Learning what a Meiothermus nuclease-family protein asks of a small binder

What is the target? It is a VRR-NUC domain-containing protein from Meiothermus, and the sequence shown may be only one domain of it. VRR-NUC domains belong to a family of nucleases, enzymes that cut nucleic acids.

Target sequence: MKESVLQAKLIARCKRAEANIPDFFWVYSYPAGFTLGYQRDESGRAYSPQAMKAKAMGLKRGLPDIIIDLSKGGYRKGWIELKRPGQRPTRGQLEMHDMLRAKGDWVGVADNLEDAWRMVCEYLGAPLDCWKTTELPEVEGWEGVKG

What binds it? The candidate is a minibinder of 78 residues, and its starting sequence is the first baseline.

Starting binder sequence: NEDDVDLIIVYPKILGYKFEIQIEIDEDNRVVGVEVFVANAIGNLKAEELHRRLLEALKNAKDEKEARRIIEAFRKLR

A model of the two together, with the target as the first chain:
């Protein structure tokens, strides 16, 4: 499962749970889903104007994919790094995790949906099944999200 | 676990019921996964019937275009 698909499924589950447990509103992705249009320069090298602009506007590399933007259990914020099954965080990601923990944040790493979901639920103090019987949140009538 | 699939998530209203539909599309544009969620379905026979019919129809969809056509047909029900 691609990391982007894992992330999208996790966020969709959080949106379902939000109807009954409002704290799930604060589970989101900061660099989520920016679509990078690649172009080629005169030398044939690929580049992304959108990625260059995002970096110039303050996007930081190495931040975990998921933010739990609430203080819980003595932690300032929670973060979850999503990985493909069997993959480990890069050195740069591990360094960022250490920096976040030094600020009083909690950081978890998950390589599958159920582990990521369990981590979110444990951080929020929510039951694991809170998404199965909840009302769907009011969402704008958008269609199709790739990735 | 290394399938290169895309995910499509849509939130249609069908006969007044809110749905979330997740469709996985492989690199050959084939539908390889479908999940359907409906709000307020517990104890609601109409919502449960719509859920079963929509899920069955989407499981038989061959590709993204057919899946979207099925969803649109359901959205037009009266």
């Amino acid at each position: 499962m691609k990391e982007s698909v894992l992330q999208a499924k996790l966020i969709a589950r959080c949106k379902r749970a939000e109807a009954n447990i409002p704290d799930f509103f604060w589970v989101y992705s900061y660099p989520a889903g920016f679509t990078l249009g690649y172009q080629r320069d005169e030398s044939g090298r690929a580049y992304s104007p959108q990625a260059m602009k995002a970096k110039a506007m303050g996007l930081k590399r190495g931040l975990p994919d998921i933010i739990i933007d609430l203080s819980k259990g003595g932690y300032r914020k929670g973060w979850i790094e999503l990985k493909r099954p069997g993959q480990r965080p890069t050195r740069g990601q591990l360094e960022m995790h250490d920096m976040l923990r030094a600020k009083g944040d909690w950081v978890g790493v998950a390589d599958n949906l159920e582990d990521a979901w369990r981590m979110v639920c444990e951080y929020l103090g929510a039951p694991l099944d809170c998404w199965k019987t909840t009302e769907l949140p009011e969402v704008e009538g958008w269609e199709g999200v790739k990735g | 676990n290394e399938d290169d699939v895309d995910l499509i998530i849509v939130y249609p209203k069908i006969l007044g019921y809110k749905f979330e539909i997740q469709i996985e599309i492989d690199e050959d544009n084939r539908v390889v996964g479908v999940e359907v969620f409906v709000a307020n379905a517990i104890g609601n026979l109409k919502a449960e019937e719509l859920h079963r019919r929509l899920l069955e129809a989407l499981k038989n969809a061959k590709d993204e275009k057919e899946a979207r056509r099925i969803i649109e047909a359901f959205r037009k029900l009266r």

What does the site look like? It is a patchwork of charge. Target residues Lys2, Lys9, Arg16, Arg84 and Lys146 offer positive charge, while target Glu135, Glu138, Glu140 and Glu143 offer negative charge. Between them lie greasy or aromatic surfaces, chiefly target Leu136, Val139, Trp131 and Trp142. In the starting model, the binder meets this site mostly with its first three strands, helped by its second helix.

How is each outcome judged? Both the complex structures and the verdicts on binding are computed, and nothing here is measured in a laboratory.

Trial 1: Had N1T and E20D been chosen, would the binder have held onto the target more firmly than the baseline does?

Prediction: No, far less firmly, so the baseline stays as it is. Binder Asn1 has no lasting contact with the target. Binder Glu20, on the second strand, forms a salt bridge with target Arg16 and lies against target Leu136. With both mutations the model finds no trustworthy bound arrangement, so the new contacts cannot be read. Aspartate keeps the negative charge but is shorter, and perhaps reaches Arg16 less well.

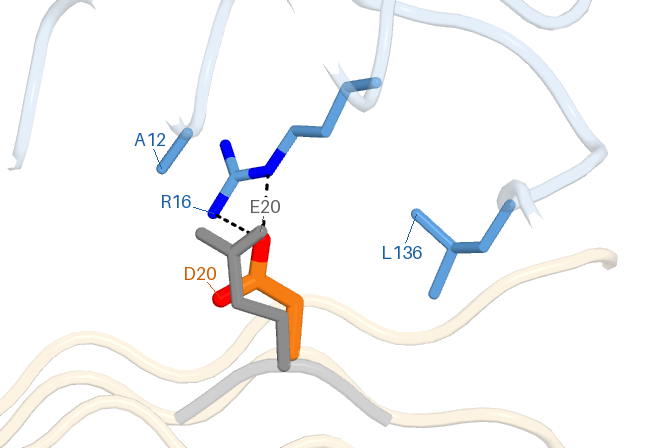
Close-up of E20D with target residues Ala12, Arg16 and Leu136; the old side chain is gray, the new one orange and the target blue. These views use one predicted model apiece and draw its polar contacts as dashes; the discussion ignores those that don't recur across predictions.

Trial 2: With respect to the target, is the variant carrying E2D and V10A predicted to be an improvement on the baseline?

Prediction: Yes, an improvement, and both mutations join the baseline. Binder Glu2, in the leading loop, gives up a salt bridge with target Arg84, and Asp2 only grazes target Met1. On the first strand, Val10 touches target Trp142 lightly, whereas Ala10 rests against it. Neighboring binder Tyr11 gains a backbone-to-backbone hydrogen bond with target Gly141. A smaller side chain at position 10 may let the strand sit closer, though the two mutations are not separated.

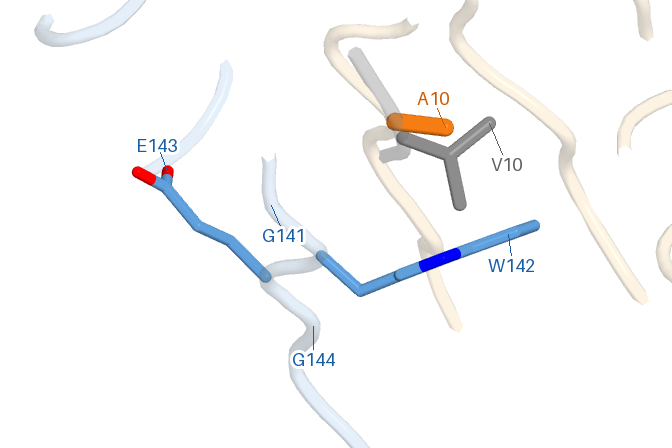
Close-up of V10A with target residues Gly141, Trp142, Glu143 and Gly144.

Trial 3: If N1Y, A10M and V38L went into the baseline, would the complex with the target be more or less stable?

Prediction: Less stable, and the baseline is unchanged. Binder Tyr1 finds no lasting contact, and Leu38 loses the light touch that Val38 has on target Leu136. Met10 still lies against target Trp142, as Ala10 does. Elsewhere, binder Lys13 loses its salt bridge with target Glu138. The bulk of methionine may disturb the strand, but the three mutations come together and none can be singled out.

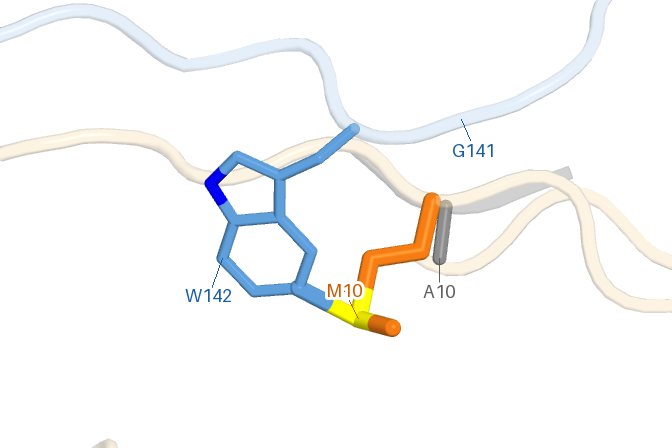
Close-up of A10M with target residues Gly141 and Trp142.

Trial 4: Had E20T and E72T been chosen, would the binder have held on more firmly than the baseline?

Prediction: No, far less firmly, and the baseline stands. Binder Glu20 pairs with target Arg16, while Glu72, on the second helix, merely brushes target Trp142. The model again reaches no reliable bound state. Threonine has no charge to offer Arg16, which is a likely part of the loss, although E72T may contribute.

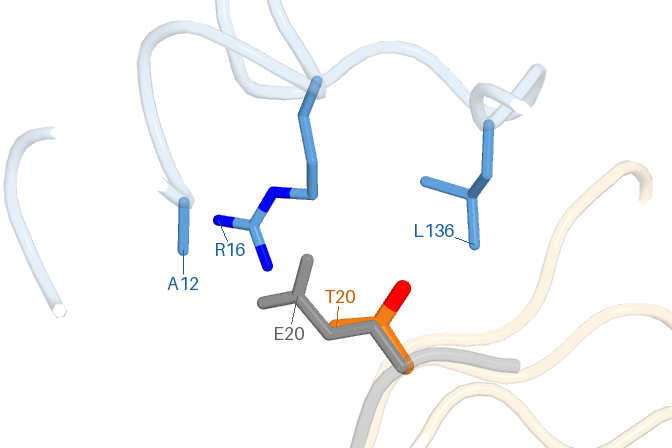
Close-up of E20T with target residues Ala12, Arg16 and Leu136.

Trial 5: Is the variant carrying L7V, E24D and E64D predicted to be an improvement on the baseline?

Prediction: No, a step backward, so none of the three is kept. On the first strand, Val7 keeps its backbone hydrogen bond with target Val145 and its contact with target Val5, but loses the one Leu7 makes with target Lys9. Asp24 keeps the salt bridge of Glu24 with Lys9, and Asp64 even gains one with target Lys146. The smaller valine may cover less greasy surface, yet the contacts do not settle which mutation costs most.

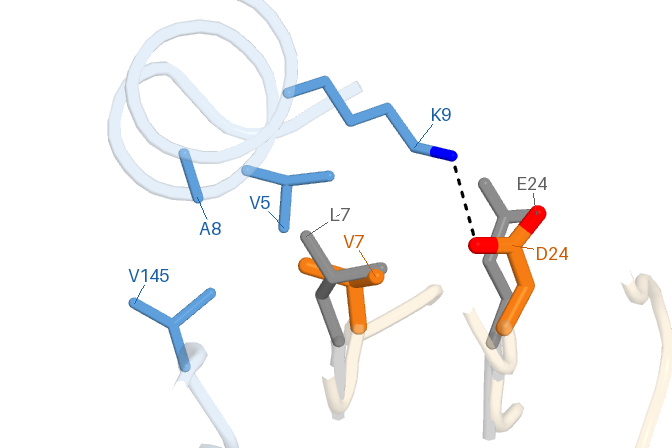
Close-up of L7V and E24D with target residues Val5, Ala8, Lys9 and Val145.

Trial 6: If E24L and A39R went into the baseline, would the complex be more or less stable?

Prediction: Far less stable, and the baseline does not move. Binder Glu24 forms a salt bridge with target Lys9, and Ala39, in the loop after the third strand, nestles against target Glu135 and Leu136. The mutated complex has no dependable pose to inspect. Leucine cannot pair with the charge on Lys9, which probably hurts; the share due to Arg39 is unknown.

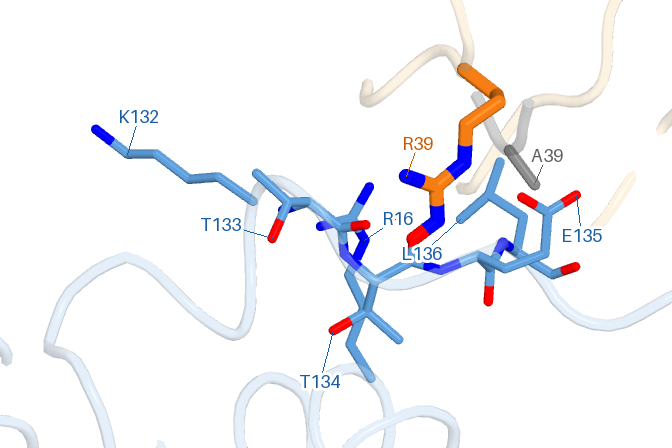
Close-up of A39R with target residues Arg16, Lys132, Thr133, Thr134, Glu135 and Leu136.

Trial 7: Had L7V and A10V been chosen, would the binder have held on more firmly than the baseline?

Prediction: No, less firmly, and the baseline keeps Leu7 and Ala10. Val7 again loses contact with target Lys9. Val10 only skims target Trp142, where Ala10 sits snugly. Binder Tyr11 also loses its backbone hydrogen bond with target Gly141 and its contact with target Glu143. The extra size of valine at position 10 may unsettle this stretch, though L7V could share the blame.

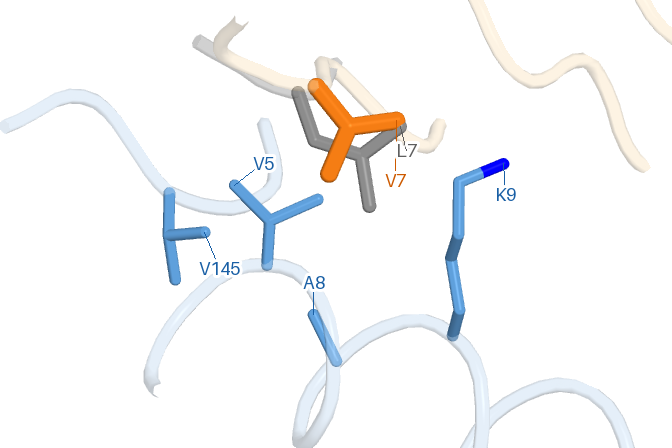
Close-up of L7V with target residues Val5, Ala8, Lys9 and Val145.

Trial 8: Is the variant carrying D6V, K18R and E24L predicted to be an improvement on the baseline?

Prediction: No, a large step backward, and the baseline remains. Val6 still touches target Lys146 but loses the side-chain hydrogen bond that Asp6 makes to the backbone of target Gly147. Arg18 keeps the salt bridges of Lys18 with target Glu135 and Glu138, but not its close packing. Leu24 gives up the salt bridge with target Lys9. Two negative charges vanish from a site rich in lysine, a plausible reason for the drop.

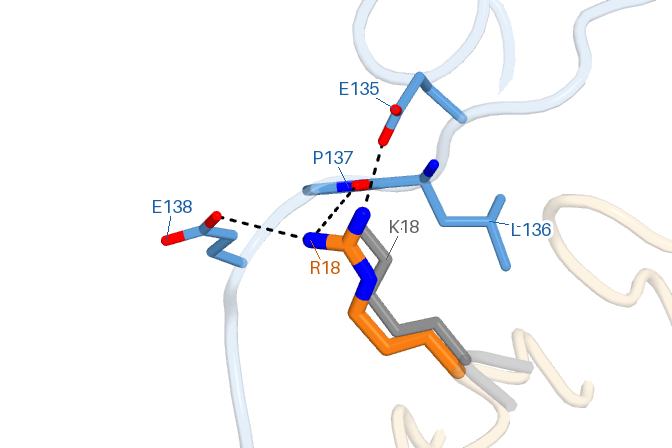
Close-up of K18R with target residues Glu135, Leu136, Pro137 and Glu138.

Trial 9: If A10P and P12S went into the baseline, would the complex be more or less stable?

Prediction: Far less stable, so Ala10 and Pro12 stay. Pro10 still meets target Trp142, while Ser12 loses the faint touch of Pro12 on target Glu140. The listed contacts change too little to explain so large a fall. Proline's rigid ring often fits poorly within a strand, which may matter here.

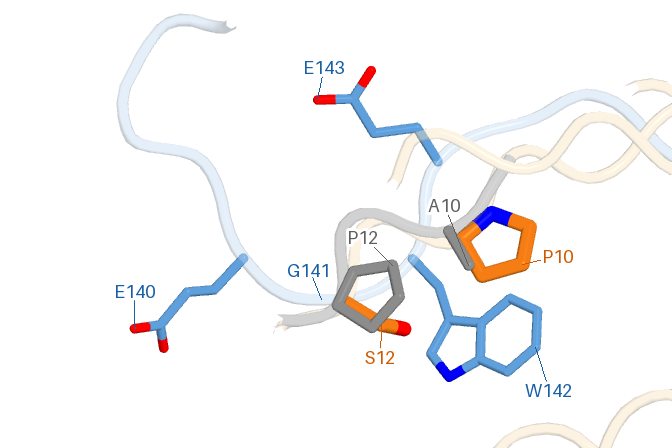
Close-up of A10P and P12S with target residues Glu140, Gly141, Trp142 and Glu143.

Trial 10: Had V5T and P12I been chosen, would the binder have held on more firmly than the baseline?

Prediction: Yes, more firmly, and both mutations enter the baseline. Binder Val5, in the leading loop, hardly meets the target's own Val5, whereas Thr5 makes a backbone hydrogen bond to target Lys2. Ile12 has no lasting contact, but its neighbor Tyr11 gains packing against target Val139. Because the new bond at position 5 comes from the backbone, the threonine side chain does not directly explain the gain.

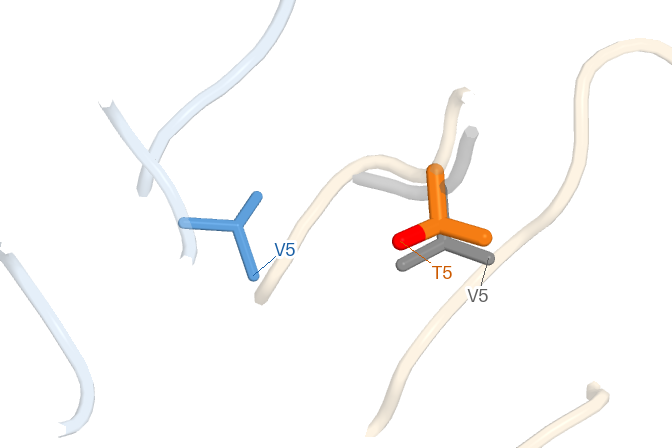
Close-up of V5T with target residue Val5.

Trial 11: Is the variant carrying F19W and E72F predicted to be an improvement on the baseline?

Prediction: No, a step backward, and neither mutation is kept. Trp19 grazes target Leu136 much as Phe19 does. Phe72 now stacks up more contact with target Trp142 than Glu72 has, as expected for two aromatic residues. Yet binder Tyr11 loses its contact with target Val139. More aromatic contact does not bring a better prediction here, and the contacts do not clearly say why.

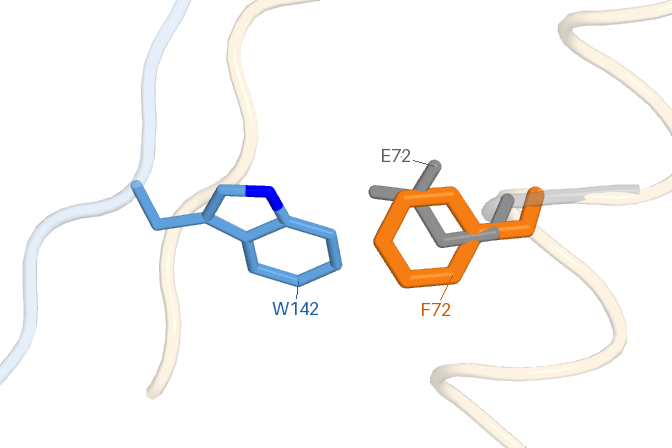
Close-up of E72F with target residue Trp142.

Trial 12: If I9K, A10M and A39F went into the baseline, would the complex be more or less stable?

Prediction: Far less stable, and the baseline holds. Binder Ile9 shares a backbone hydrogen bond with target Glu143, Ala10 rests on target Trp142, and Ala39 lies against target Glu135 and Leu136. With all three changed, no convincing bound pose emerges. Two small side chains become bulky and a greasy one becomes charged, so the combined disruption is a reasonable suspect, with no way to divide it.

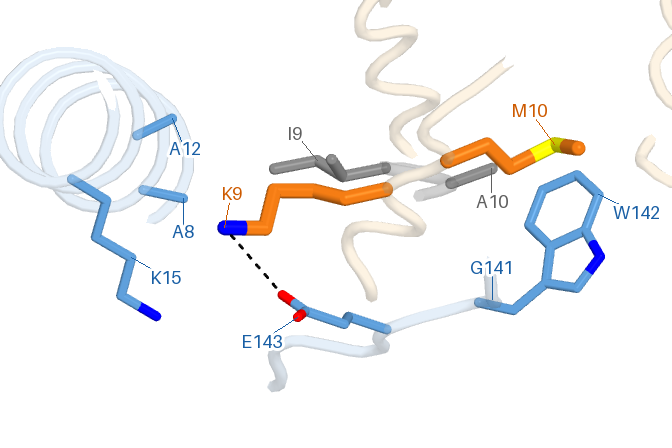
Close-up of I9K and A10M with target residues Ala8, Ala12, Lys15, Gly141, Trp142 and Glu143.

Trial 13: Had A10Y and Y11R been chosen, would the binder have held on more firmly than the baseline?

Prediction: No, far less firmly, and the baseline keeps Ala10 and Tyr11. Tyr10 still contacts target Trp142. Arg11 gains a salt bridge with target Glu143, but it loses the broad contact of Tyr11 with target Pro137, Val139 and Glu140, and it sits near target Lys15, which has the same charge. That repulsion and the lost aromatic surface may outweigh the new bridge.

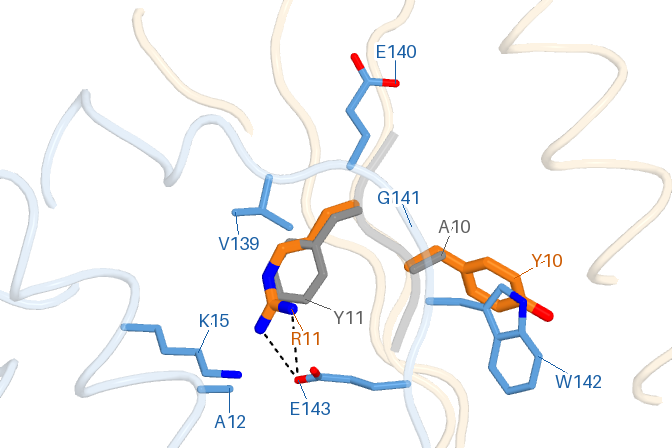
Close-up of Y11R and A10Y with target residues Ala12, Lys15, Val139, Glu140, Gly141, Trp142 and Glu143.

Trial 14: Is the variant carrying D3N and K18E predicted to be an improvement on the baseline?

Prediction: No, a step backward, and the baseline is untouched. Asn3 loses the slight contact of Asp3 with target Met1 and Lys2. Glu18 still touches target Leu136 but forfeits the salt bridges of Lys18 with target Glu135 and Glu138, along with its side-chain hydrogen bond to the Leu136 backbone. A negative side chain facing two glutamates is likely to be repelled.

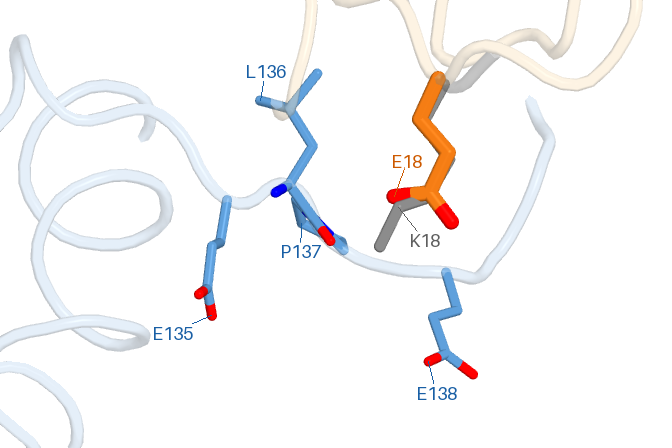
Close-up of K18E with target residues Glu135, Leu136, Pro137 and Glu138.

Trial 15: If T5V, A10F and A39N went into the baseline, would the complex be more or less stable?

Prediction: Far less stable, so all three are dropped. Val5 trades the backbone bond with target Lys2 for one with target Gly147. Phe10 still contacts target Trp142, and Asn39 gains hydrogen bonds to target Glu135 and to the backbone of Leu136. Binder Asp6, however, swaps its salt bridge from target Lys2 to Lys146. Gains at position 39 do not rescue the variant; the bulk of Phe10 is one possible cause.

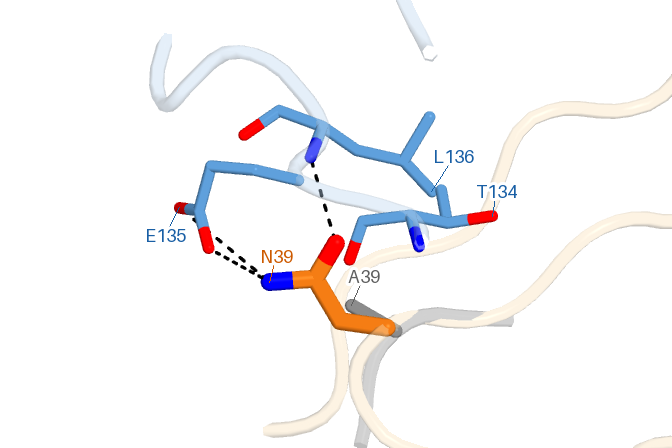
Close-up of A39N with target residues Thr134, Glu135 and Leu136.

Trial 16: Had F37Y, A39S and I42E been chosen, would the binder have held on more firmly than the baseline?

Prediction: Yes, more firmly, and all three mutations are carried forward. Tyr37, on the third strand, keeps the contacts of Phe37 with target Arg16 and Trp131. Ser39 stays against target Glu135 and adds a side-chain hydrogen bond to the backbone of target Leu136. Glu42, like Ile42, scarcely meets the target. The small, polar serine plausibly helps, but its effect is not isolated.

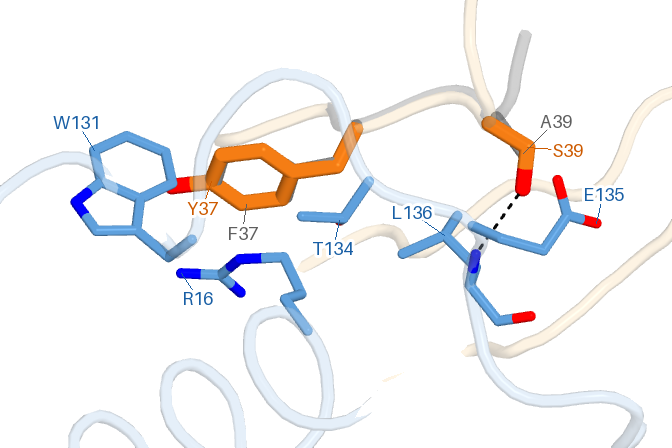
Close-up of F37Y and A39S with target residues Arg16, Trp131, Thr134, Glu135 and Leu136.

Trial 17: Is the variant carrying K13E, S39L and E42I predicted to be an improvement on the baseline?

Prediction: No, a large step backward, and the baseline stays put. Glu13 keeps the backbone hydrogen bond to target Glu140 but loses the salt bridge of Lys13 with target Glu138, and now places like charge beside Glu140. Leu39 covers target Arg16 and Leu136 but loses the hydrogen bond of Ser39. Ile42 makes only faint contact. Charge repulsion at position 13 is a likely contributor.

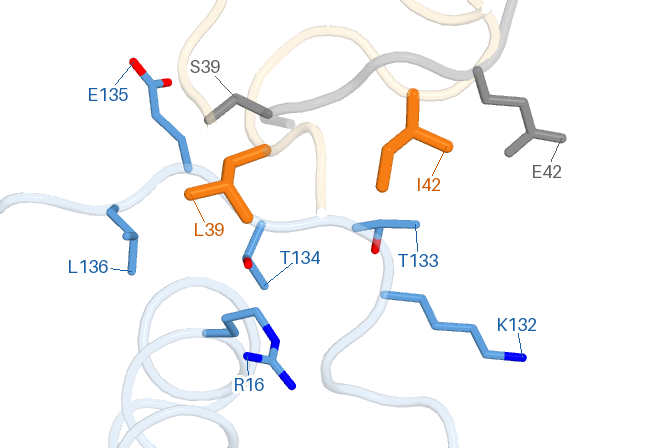
Close-up of S39L and E42I with target residues Arg16, Lys132, Thr133, Thr134, Glu135 and Leu136.

Trial 18: If K18R and E64K went into the baseline, would the complex be more or less stable?

Prediction: Less stable, and the baseline keeps Lys18 and Glu64. Arg18 retains the salt bridges with target Glu135 and Glu138, losing only some packing on Glu135. Lys64, on the second helix, loses the salt bridge of Glu64 with target Lys146. Putting a positive charge near that lysine is probably unhelpful. Binder Asp6 also loses its salt bridge with target Lys2.

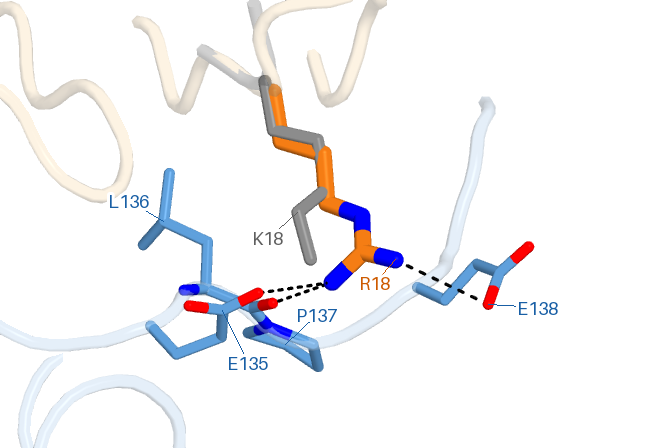
Close-up of K18R with target residues Glu135, Leu136, Pro137 and Glu138.

Which design stands at the end? It is the baseline formed in trial 16, which carries E2D, V5T, V10A, P12I, F37Y, A39S and I42E. It is predicted to be far better than the start, with a confidently modelled interface.

Final binder sequence: NDDDTDLIIAYIKILGYKFEIQIEIDEDNRVVGVEVYVSNAEGNLKAEELHRRLLEALKNAKDEKEARRIIEAFRKLR

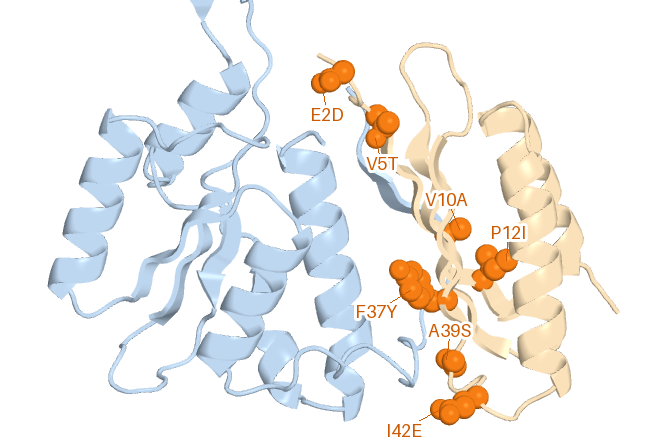
The whole final complex, with the target pale blue, the binder pale orange and the side chains that differ from the start shown as orange spheres.

What does this target want from a binder? The predictions favor matching its charges. Toward the target's lysines and arginines, the final model points acids: binder Asp4 to Arg84, Asp6 to Lys2, Glu20 to Arg16, Glu24 and Glu35 to Lys9, and Glu64 to Lys146. Both replacements of Glu20, even the similar aspartate, fall far behind. Leucine at position 24 does so twice, and aspartate there also accompanies a loss. Toward the target's glutamates, the predictions favor lysine at positions 13 and 18. Arginine at 18 keeps the salt bridges yet comes with a worse result both times.

What suits the greasy parts? Small Ala10 beside target Trp142 is favored over every larger side chain tried there. Leu7 fares better than valine, and Tyr11, which reaches target Val139, fares better than arginine. Tyr37 covers target Arg16 and Trp131 in the final model. At position 39, small Ser39 is in the best design, while arginine, phenylalanine, asparagine and leucine all appear in much weaker ones.

What is best avoided? The predictions speak against acids facing target Glu135, Glu138 and Glu140, against losing the acids that face its basic residues, and against bulk or proline at position 10. Added contact alone is a poor guide, as Phe72 and Asn39 show. Every trial changes at least two residues, so these lessons about single positions remain inferences, and whether any of these designs truly binds is unknown.